Client: My target is a carrier domain-containing protein from Bacillota, or possibly one domain of it.

Target sequence: MREITEEIRQEITDMIFDYYAEECEVDRNEITMDTNPQEDLGSDSLMFVELIEMTAEKYDLDVKLQSIGKYMLKAPMDTMSDVVNMFCKVYQYGNDIVNQ

Starting minibinder sequence: SMEAELEALRKSPAAAIAKVRELVEKVERGELTQEEARFGYELFKLIRSTPPLKEPYRRFEKANEKSVEAWLRAIFAAR

In silico complex, binder last:
Amino acid sequence: MREITEEIRQEITDMIFDYYAEECEVDRNEITMDTNPQEDLGSDSLMFVELIEMTAEKYDLDVKLQSIGKYMLKAPMDTMSDVVNMFCKVYQYGNDIVNQ
Amino acid sequence: SMEAELEALRKSPAAAIAKVRELVEKVERGELTQEEARFGYELFKLIRSTPPLKEPYRRFEKANEKSVEAWLRAIFAAR
Repeated sequence: MREITEEIRQEITDMIFDYYAEECEVDRNEITMDTNPQEDLGSDSLMFVELIEMTAEKYDLDVKLQSIGKYMLKAPMDTMSDVVNMFCKVYQYGNDIVNQ
Repeated sequence: SMEAELEALRKSPAAAIAKVRELVEKVERGELTQEEARFGYELFKLIRSTPPLKEPYRRFEKANEKSVEAWLRAIFAAR
């Protein structure tokens, strides 16, 4: 288990917000922690999986899509804050996220 | 074989999306088998790795959000 620091949380936040701004073609300033990625930005499952791969590559994580997908089944993703929290847990737990 | 079927779908976006729709409808009817769920997982990975399939898939998902969510839950659970 890796320790989540404020610096890592901010890096993950920036990565996610920059990705959604670019992929959805909106100003990053229009995205907030309360923005709903699916309803407000049109997020889809391919974008979500790409974020998993980006996170794994950025931090050299050994994670399997099946493990992350199982966790997604029980964790709601209604806001950007939820997305950030999920990817912080991906960083922290890797494949052990299924036990969280 | 599963590999041969997936390769055929890689070459035809219309066929790939038709297969996704077929599997989604089976989930809605409660008829998706374990083997079909494993195939669905491989098909999802194929779509993700095959650029010409991405936009057709995104359009299908946008038009069928709840049904696709249910399907994704099924295929990730099957692993």

Where does the binder sit?

Consultant: On a mostly helical site that includes target residues D44 to V49 and L65 to L73, which it meets with its helices 3, 4 and 5. All the structures and binding outcomes here are computed, with none measured.

Client: Taking that design as the baseline, could F44G/F76H weaken the interaction with the target?

Consultant: Yes, it likely weakens it. Binder F44, on helix 3, lies against target S45, L46 and V49, while binder F76, on helix 5, covers target L65 and G69. The variant has no reliable placement. Lost hydrophobic packing is a plausible cause, but neither substitution can be singled out.

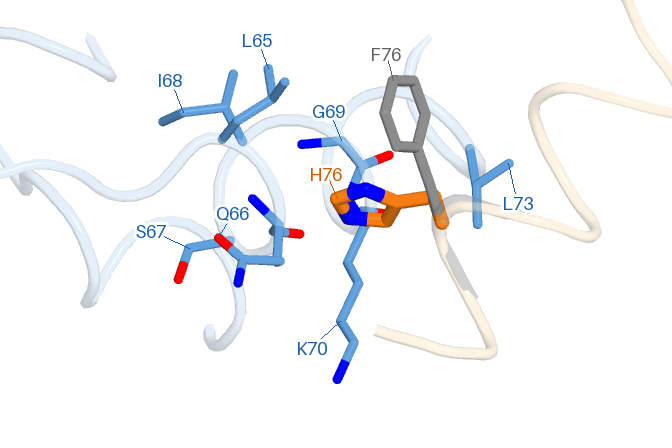
F76H overlaid on the baseline pose near target L65 and G69, with the old side chain gray, the new one orange and target residues blue. The close-ups each come from a single predicted structure, whose polar contacts are dashed; a bond that most other predictions lack is treated as absent in the text.

Client: Is binding impaired by Y41S/E61L?

Consultant: Yes, it's predicted to be impaired. Binder Y41, on helix 3, rests on target L65 and Q66, and binder E61, on helix 4, hydrogen-bonds to target S45. The new pose is uncertain, but serine offers little packing surface and leucine cannot form those bonds.

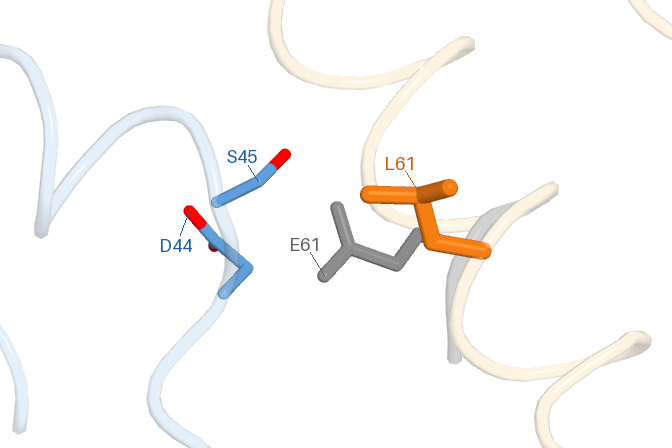
E61L overlaid on the baseline pose beside target D44 and S45.

Client: If I47K/F76K/R79M were made, would you call the result a stronger or weaker binder?

Consultant: Weaker, by prediction. Binder I47 contacts target L46, and the binder's loop residue R79 grazes target Q66. No dependable pose emerges, though lysines at 47 and 76 would presumably bring charge against nonpolar surfaces.

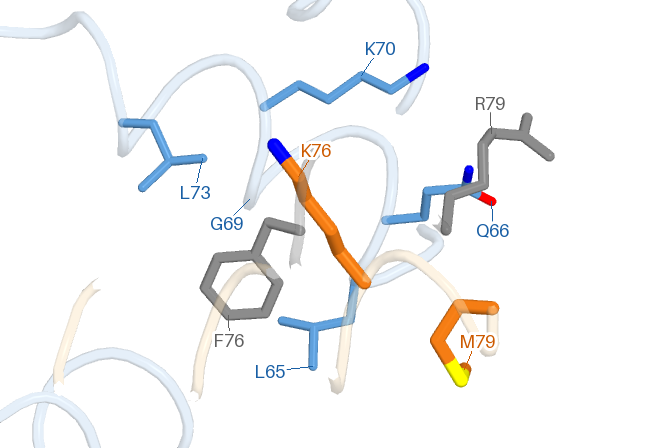
F76K/R79M with target L65, Q66 and G69.

Client: Up, down, or flat: how does K54V/R58Y affect binding?

Consultant: Down, in the model. Both original helix 4 residues lean on target L46, and R58 forms a salt bridge with target D44. The variant's contacts are unresolved, but tyrosine cannot supply that charge pairing, which may contribute.

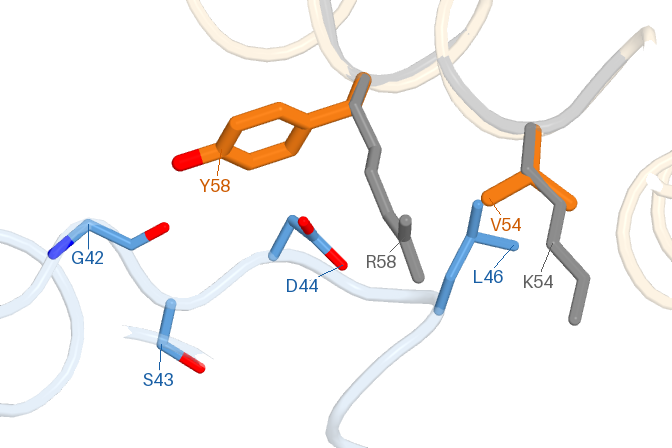
K54V/R58Y overlaid on the baseline pose near target D44 and L46.

Client: Could Y41F/Y57S weaken the interaction?

Consultant: Yes, it's expected to. Binder Y57, on helix 4, hydrogen-bonds to target S45 and lies against target L46. Without a trustworthy pose, I can only suspect that losing its ring matters more than losing the hydroxyl of binder Y41.

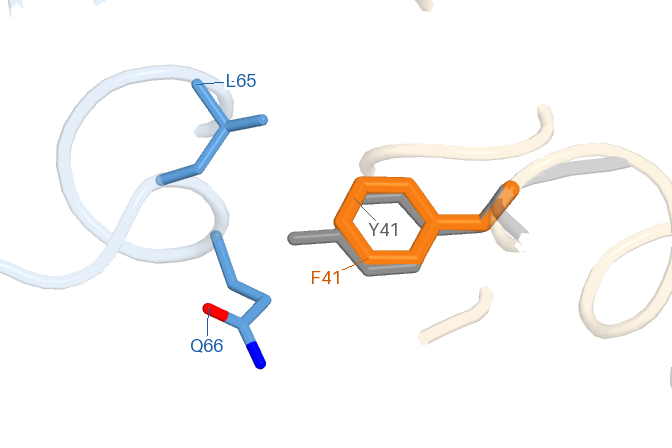
Y41F overlaid on the baseline pose beside target L65 and Q66.

Client: Is binding impaired by K45E/K62R/R79N?

Consultant: Not at all; predicted binding is greatly enhanced, and this becomes the baseline. Binder position 45 gains a faint contact with target L65, position 62 loses its light touch on target Q38 and G42, and position 79 still grazes target Q66. Binder E65 also comes near the like-charged target E39. These contacts don't explain so large a gain.

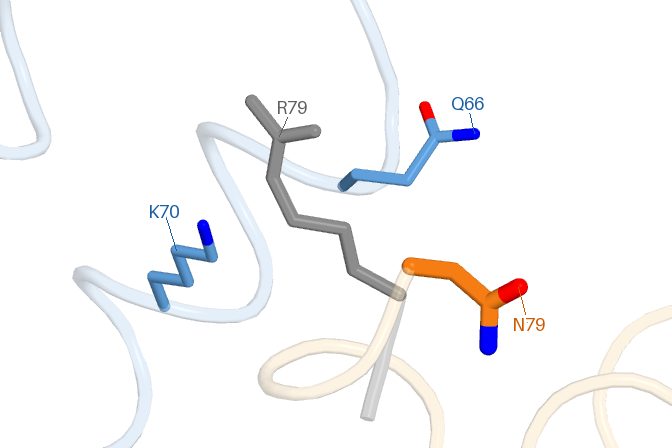
R79N with target Q66 and K70.

Client: Would R48A/R62K make a stronger or weaker binder?

Consultant: Much stronger, in the model, so both carry forward. On helix 3, binder R48 gives up a salt bridge to target E53, and alanine only skims target L46 and V49, where arginine packs. The restored binder K62 hydrogen-bonds to the backbone of target G42, and binder Y41 gains a bond to the backbone of target Q66. A smaller residue at 48 may let the helices settle better, but this step doesn't separate the substitutions.

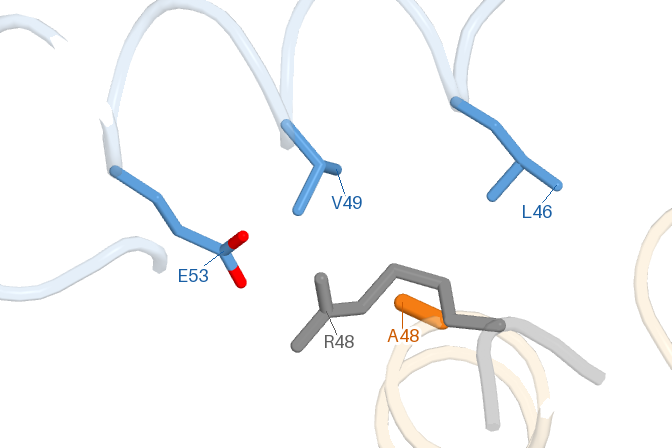
R48A with target L46, V49 and E53.

Client: Up, down, or flat for R73P/F76D?

Consultant: Sharply down, by prediction. Binder R73 rests on target L73 and bonds to its backbone, while binder F76 covers target L65, Q66 and G69. The variant can't be placed reliably. Proline may distort helix 5, and aspartate is a poor replacement for a hydrophobic ring.

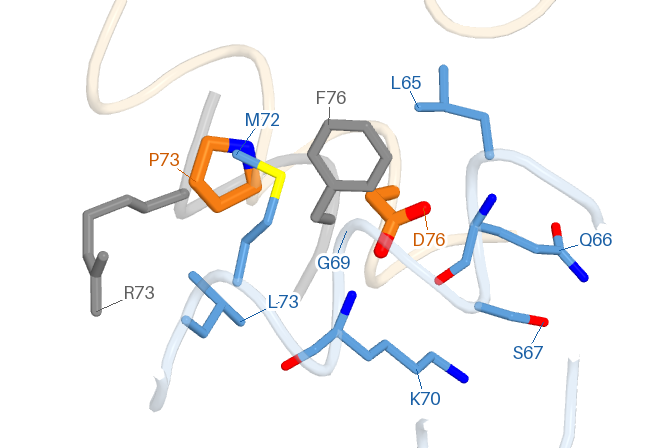
R73P/F76D with target L65, Q66, G69 and L73.

Client: Could R58N/K62N weaken the interaction?

Consultant: Yes, it likely weakens it greatly. Binder N58 hydrogen-bonds to target D44, but the salt bridge and the packing on target L46 disappear. Binder N62 loses the bond to target G42. Asparagine seems to lack the reach and charge useful here.

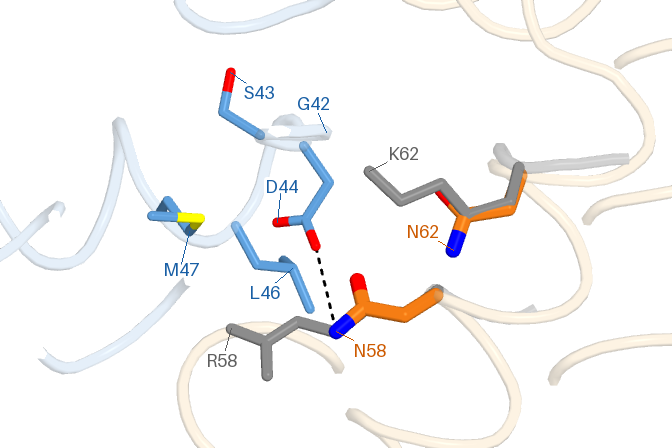
R58N/K62N with target G42, D44 and L46.

Client: Is binding impaired by P52E/E65P/W71F?

Consultant: No, it's predicted to be preserved, and the baseline stays. Binder positions 52 and 71 have no lasting target contact either way, and position 65 keeps brushing target Q38. Their small part in the interface probably explains the tolerance.

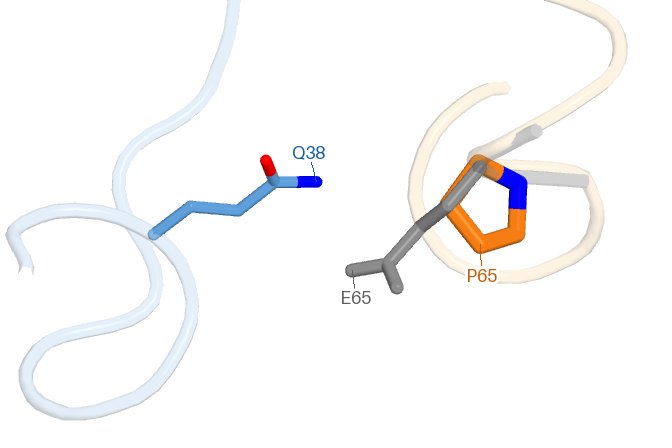
E65P beside target Q38.

Client: With K54H/R58Y, would you call the binder stronger or weaker?

Consultant: Much weaker, as modelled. Binder H54 still meets target L46, as lysine does. Binder Y58 lies against target D44, but without arginine's salt bridge or its contact with target L46. That points toward position 58, although histidine may share the blame.

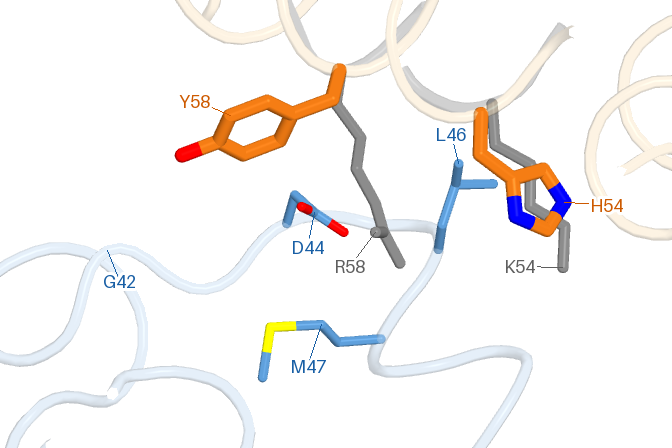
K54H/R58Y with target D44 and L46.

Client: Does R38E/Y57F/W71F send binding up, down, or leave it flat?

Consultant: Flat, by prediction, so nothing carries forward. Binder positions 38 and 71 make no steady contact. Binder F57 loses the hydrogen bond to target S45 but stays against target L46, suggesting that the ring matters more than the hydroxyl.

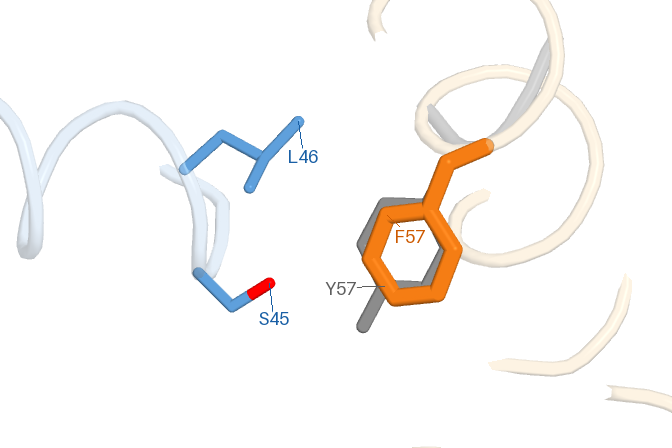
Y57F with target S45 and L46.

Client: Could I47R/K54V weaken the interaction?

Consultant: Yes, a large loss is expected. In the baseline, binder I47 skims target L46 and binder K54 packs against it. The new arrangement is uncertain. Arginine may crowd that leucine, while valine is shorter than lysine and less suited to a helix.

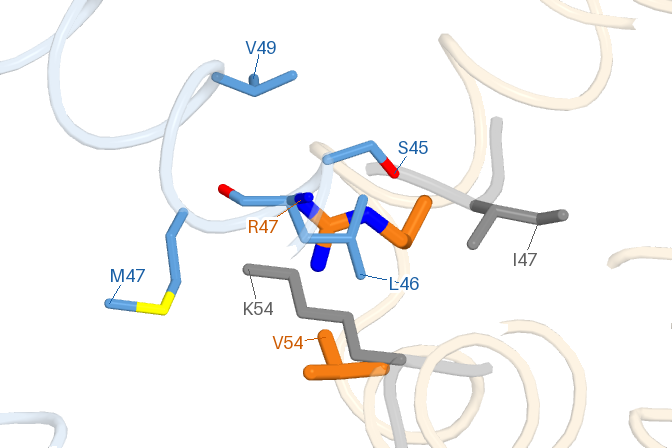
I47R/K54V overlaid on the baseline pose near target L46 and V49.

Client: Is binding impaired by E45R/A77V?

Consultant: No, the model has it preserved, and the baseline holds. Binder position 45 grazes target L65 with either charge. On helix 5, valine meets target L73 more fully than alanine, and binder F76 gains a backbone hydrogen bond to target K70. The added contacts bring no evident net benefit.

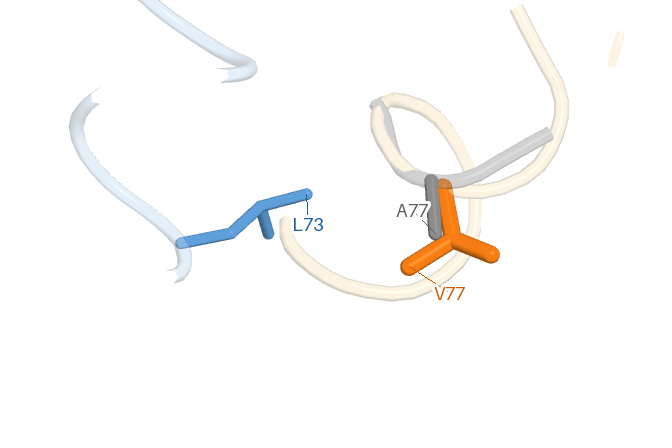
A77V beside target L73.

Client: If Y41W/I47W/Y57Q were made, would the binder be stronger or weaker?

Consultant: Far weaker, by prediction. No reliable pose shows what replaces binder Y41 on target Q66, or binder I47 and Y57 around target L46. The tryptophans may be too bulky, and glutamine removes the ring at 57, as serine does in an earlier step.

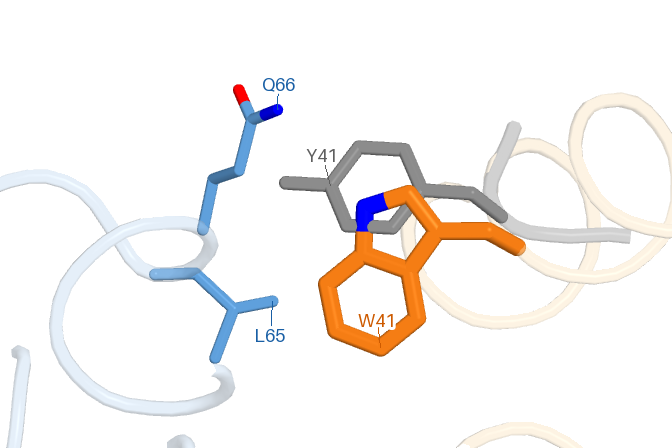
Y41W overlaid on the baseline pose near target L65 and Q66.

Client: Up, down, or flat: what does E61V/R73V do?

Consultant: Down, steeply, in the model. Binder V61 loses contact with target D44 and S45, including the hydrogen bonds to the serine's side chain and backbone. Binder V73 still touches target L73 but no longer bonds to it. Those losses apparently outweigh both the removal of a like charge near target D44 and new packing of binder A48 on target V49.

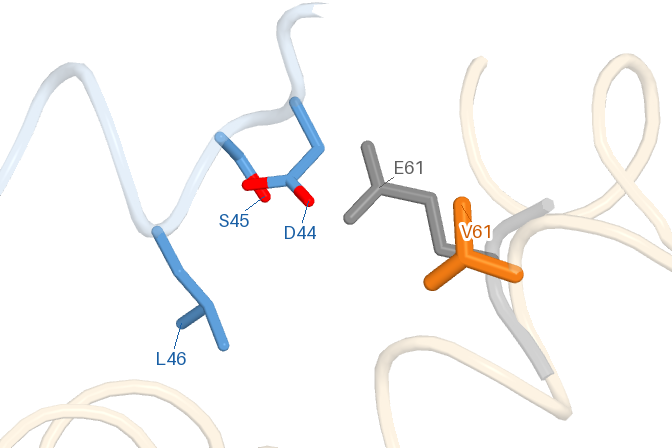
E61V with target D44, S45 and L46.

Client: Could Y41L/E45K/A63E weaken the interaction?

Consultant: Unlikely; it's expected to stay similar, leaving the baseline unchanged. Binder L41 keeps the packing on target Q66 without the backbone bond, while binder K45 gains a hydrogen bond to that glutamine, possibly compensating. Binder position 63 stays out of the interface.

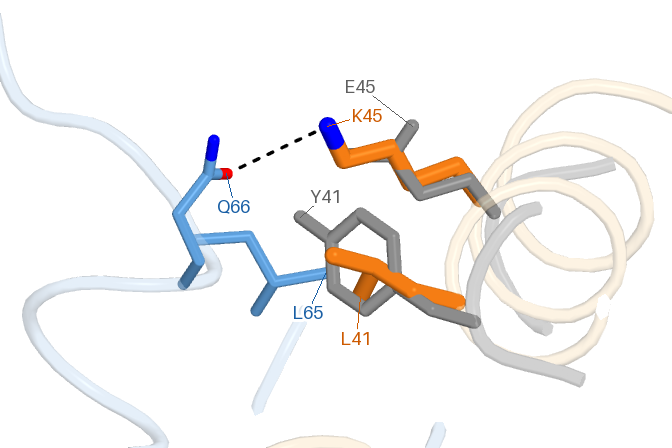
Y41L/E45K with target L65 and Q66.

Client: Is binding impaired by Y57W/L72F/N79D?

Consultant: No, computed binding is preserved, and the baseline stands. Binder W57 keeps tyrosine's contacts with target S45 and L46, consistent with an aromatic preference. Binder F72 meets target S45 more fully than leucine, while binder D79 loses the baseline's backbone bond to target Q66. Binder F76 and A78 gain backbone bonds to target K70, and binder A48 settles on target V49, so the changes may offset each other.

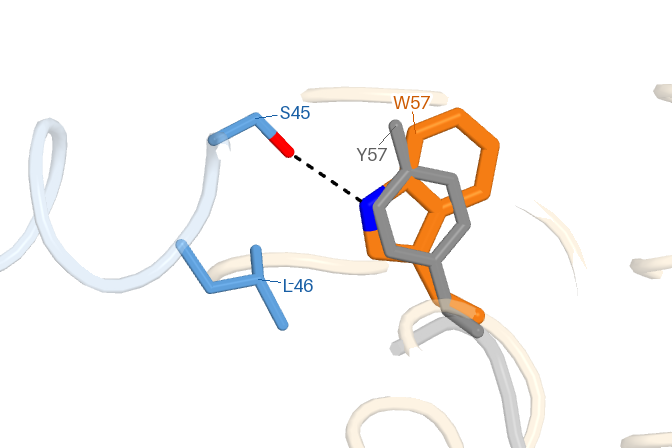
Y57W with target S45 and L46.

Client: Would you call Y41F/E65Q a stronger or weaker binder?

Consultant: Neither; it's predicted to be comparable and isn't kept. Binder F41 lies on target L65 and Q66 without tyrosine's hydrogen bond, so that hydroxyl looks dispensable. Binder Q65 brushes target Q38, just as glutamate does.

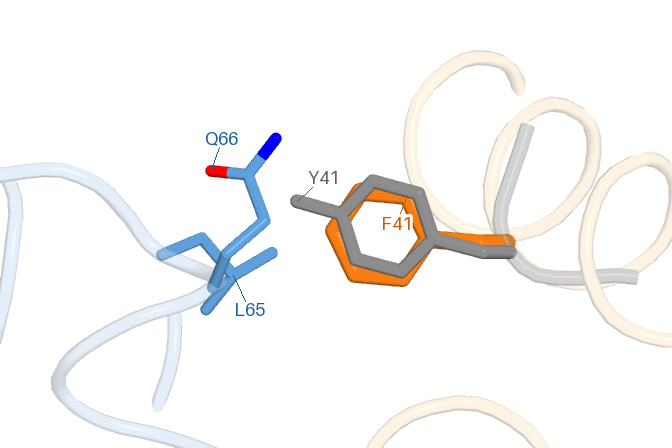
Y41F with target L65 and Q66.

Client: Which design ranks highest overall?

Consultant: The one carrying K45E/R48A/R79N, with position 62 back at lysine. It's predicted to bind far better than the start, with a confidently modelled interface.

Its sequence is: SMEAELEALRKSPAAAIAKVRELVEKVERGELTQEEARFGYELFELIASTPPLKEPYRRFEKANEKSVEAWLRAIFAAN

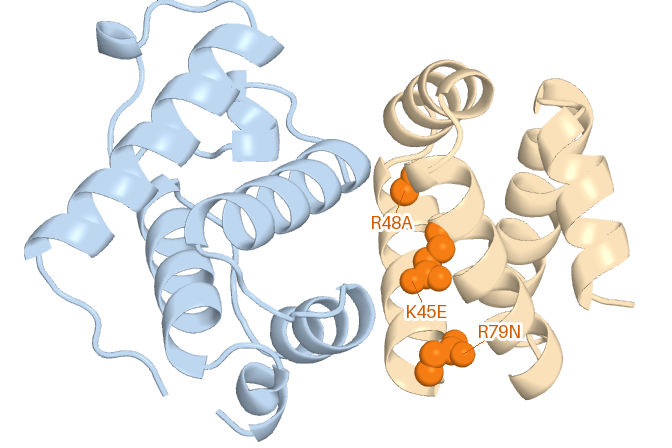
The whole final complex, with the target pale blue, the binder pale orange and the K45E/R48A/R79N side chains as orange spheres.

Client: What does this target want from a binder?

Consultant: The predictions favor packing around target L46, supplied by binder F44, the long chains of K54 and R58, and an aromatic residue at 57, whether tyrosine, phenylalanine or tryptophan. Beside that patch they favor polar partners: binder R58 for target D44, binder E61 for target S45, and binder K62 for the backbone of target G42. Alanine at binder 48, together with K62, is preferred to arginines at both.

Along target L65 to L73, they favor binder F76, R73 and a moderately large side chain at 41, such as tyrosine, phenylalanine or leucine. Binder positions 45, 65 and 71 appear tolerant.

They argue against polar or charged residues at binder 76, removing the rings at 44 or 57, bulkier residues at 47, and uncharged replacements at 58 or 61. Because the substitutions come in groups, each single-position preference remains an inference.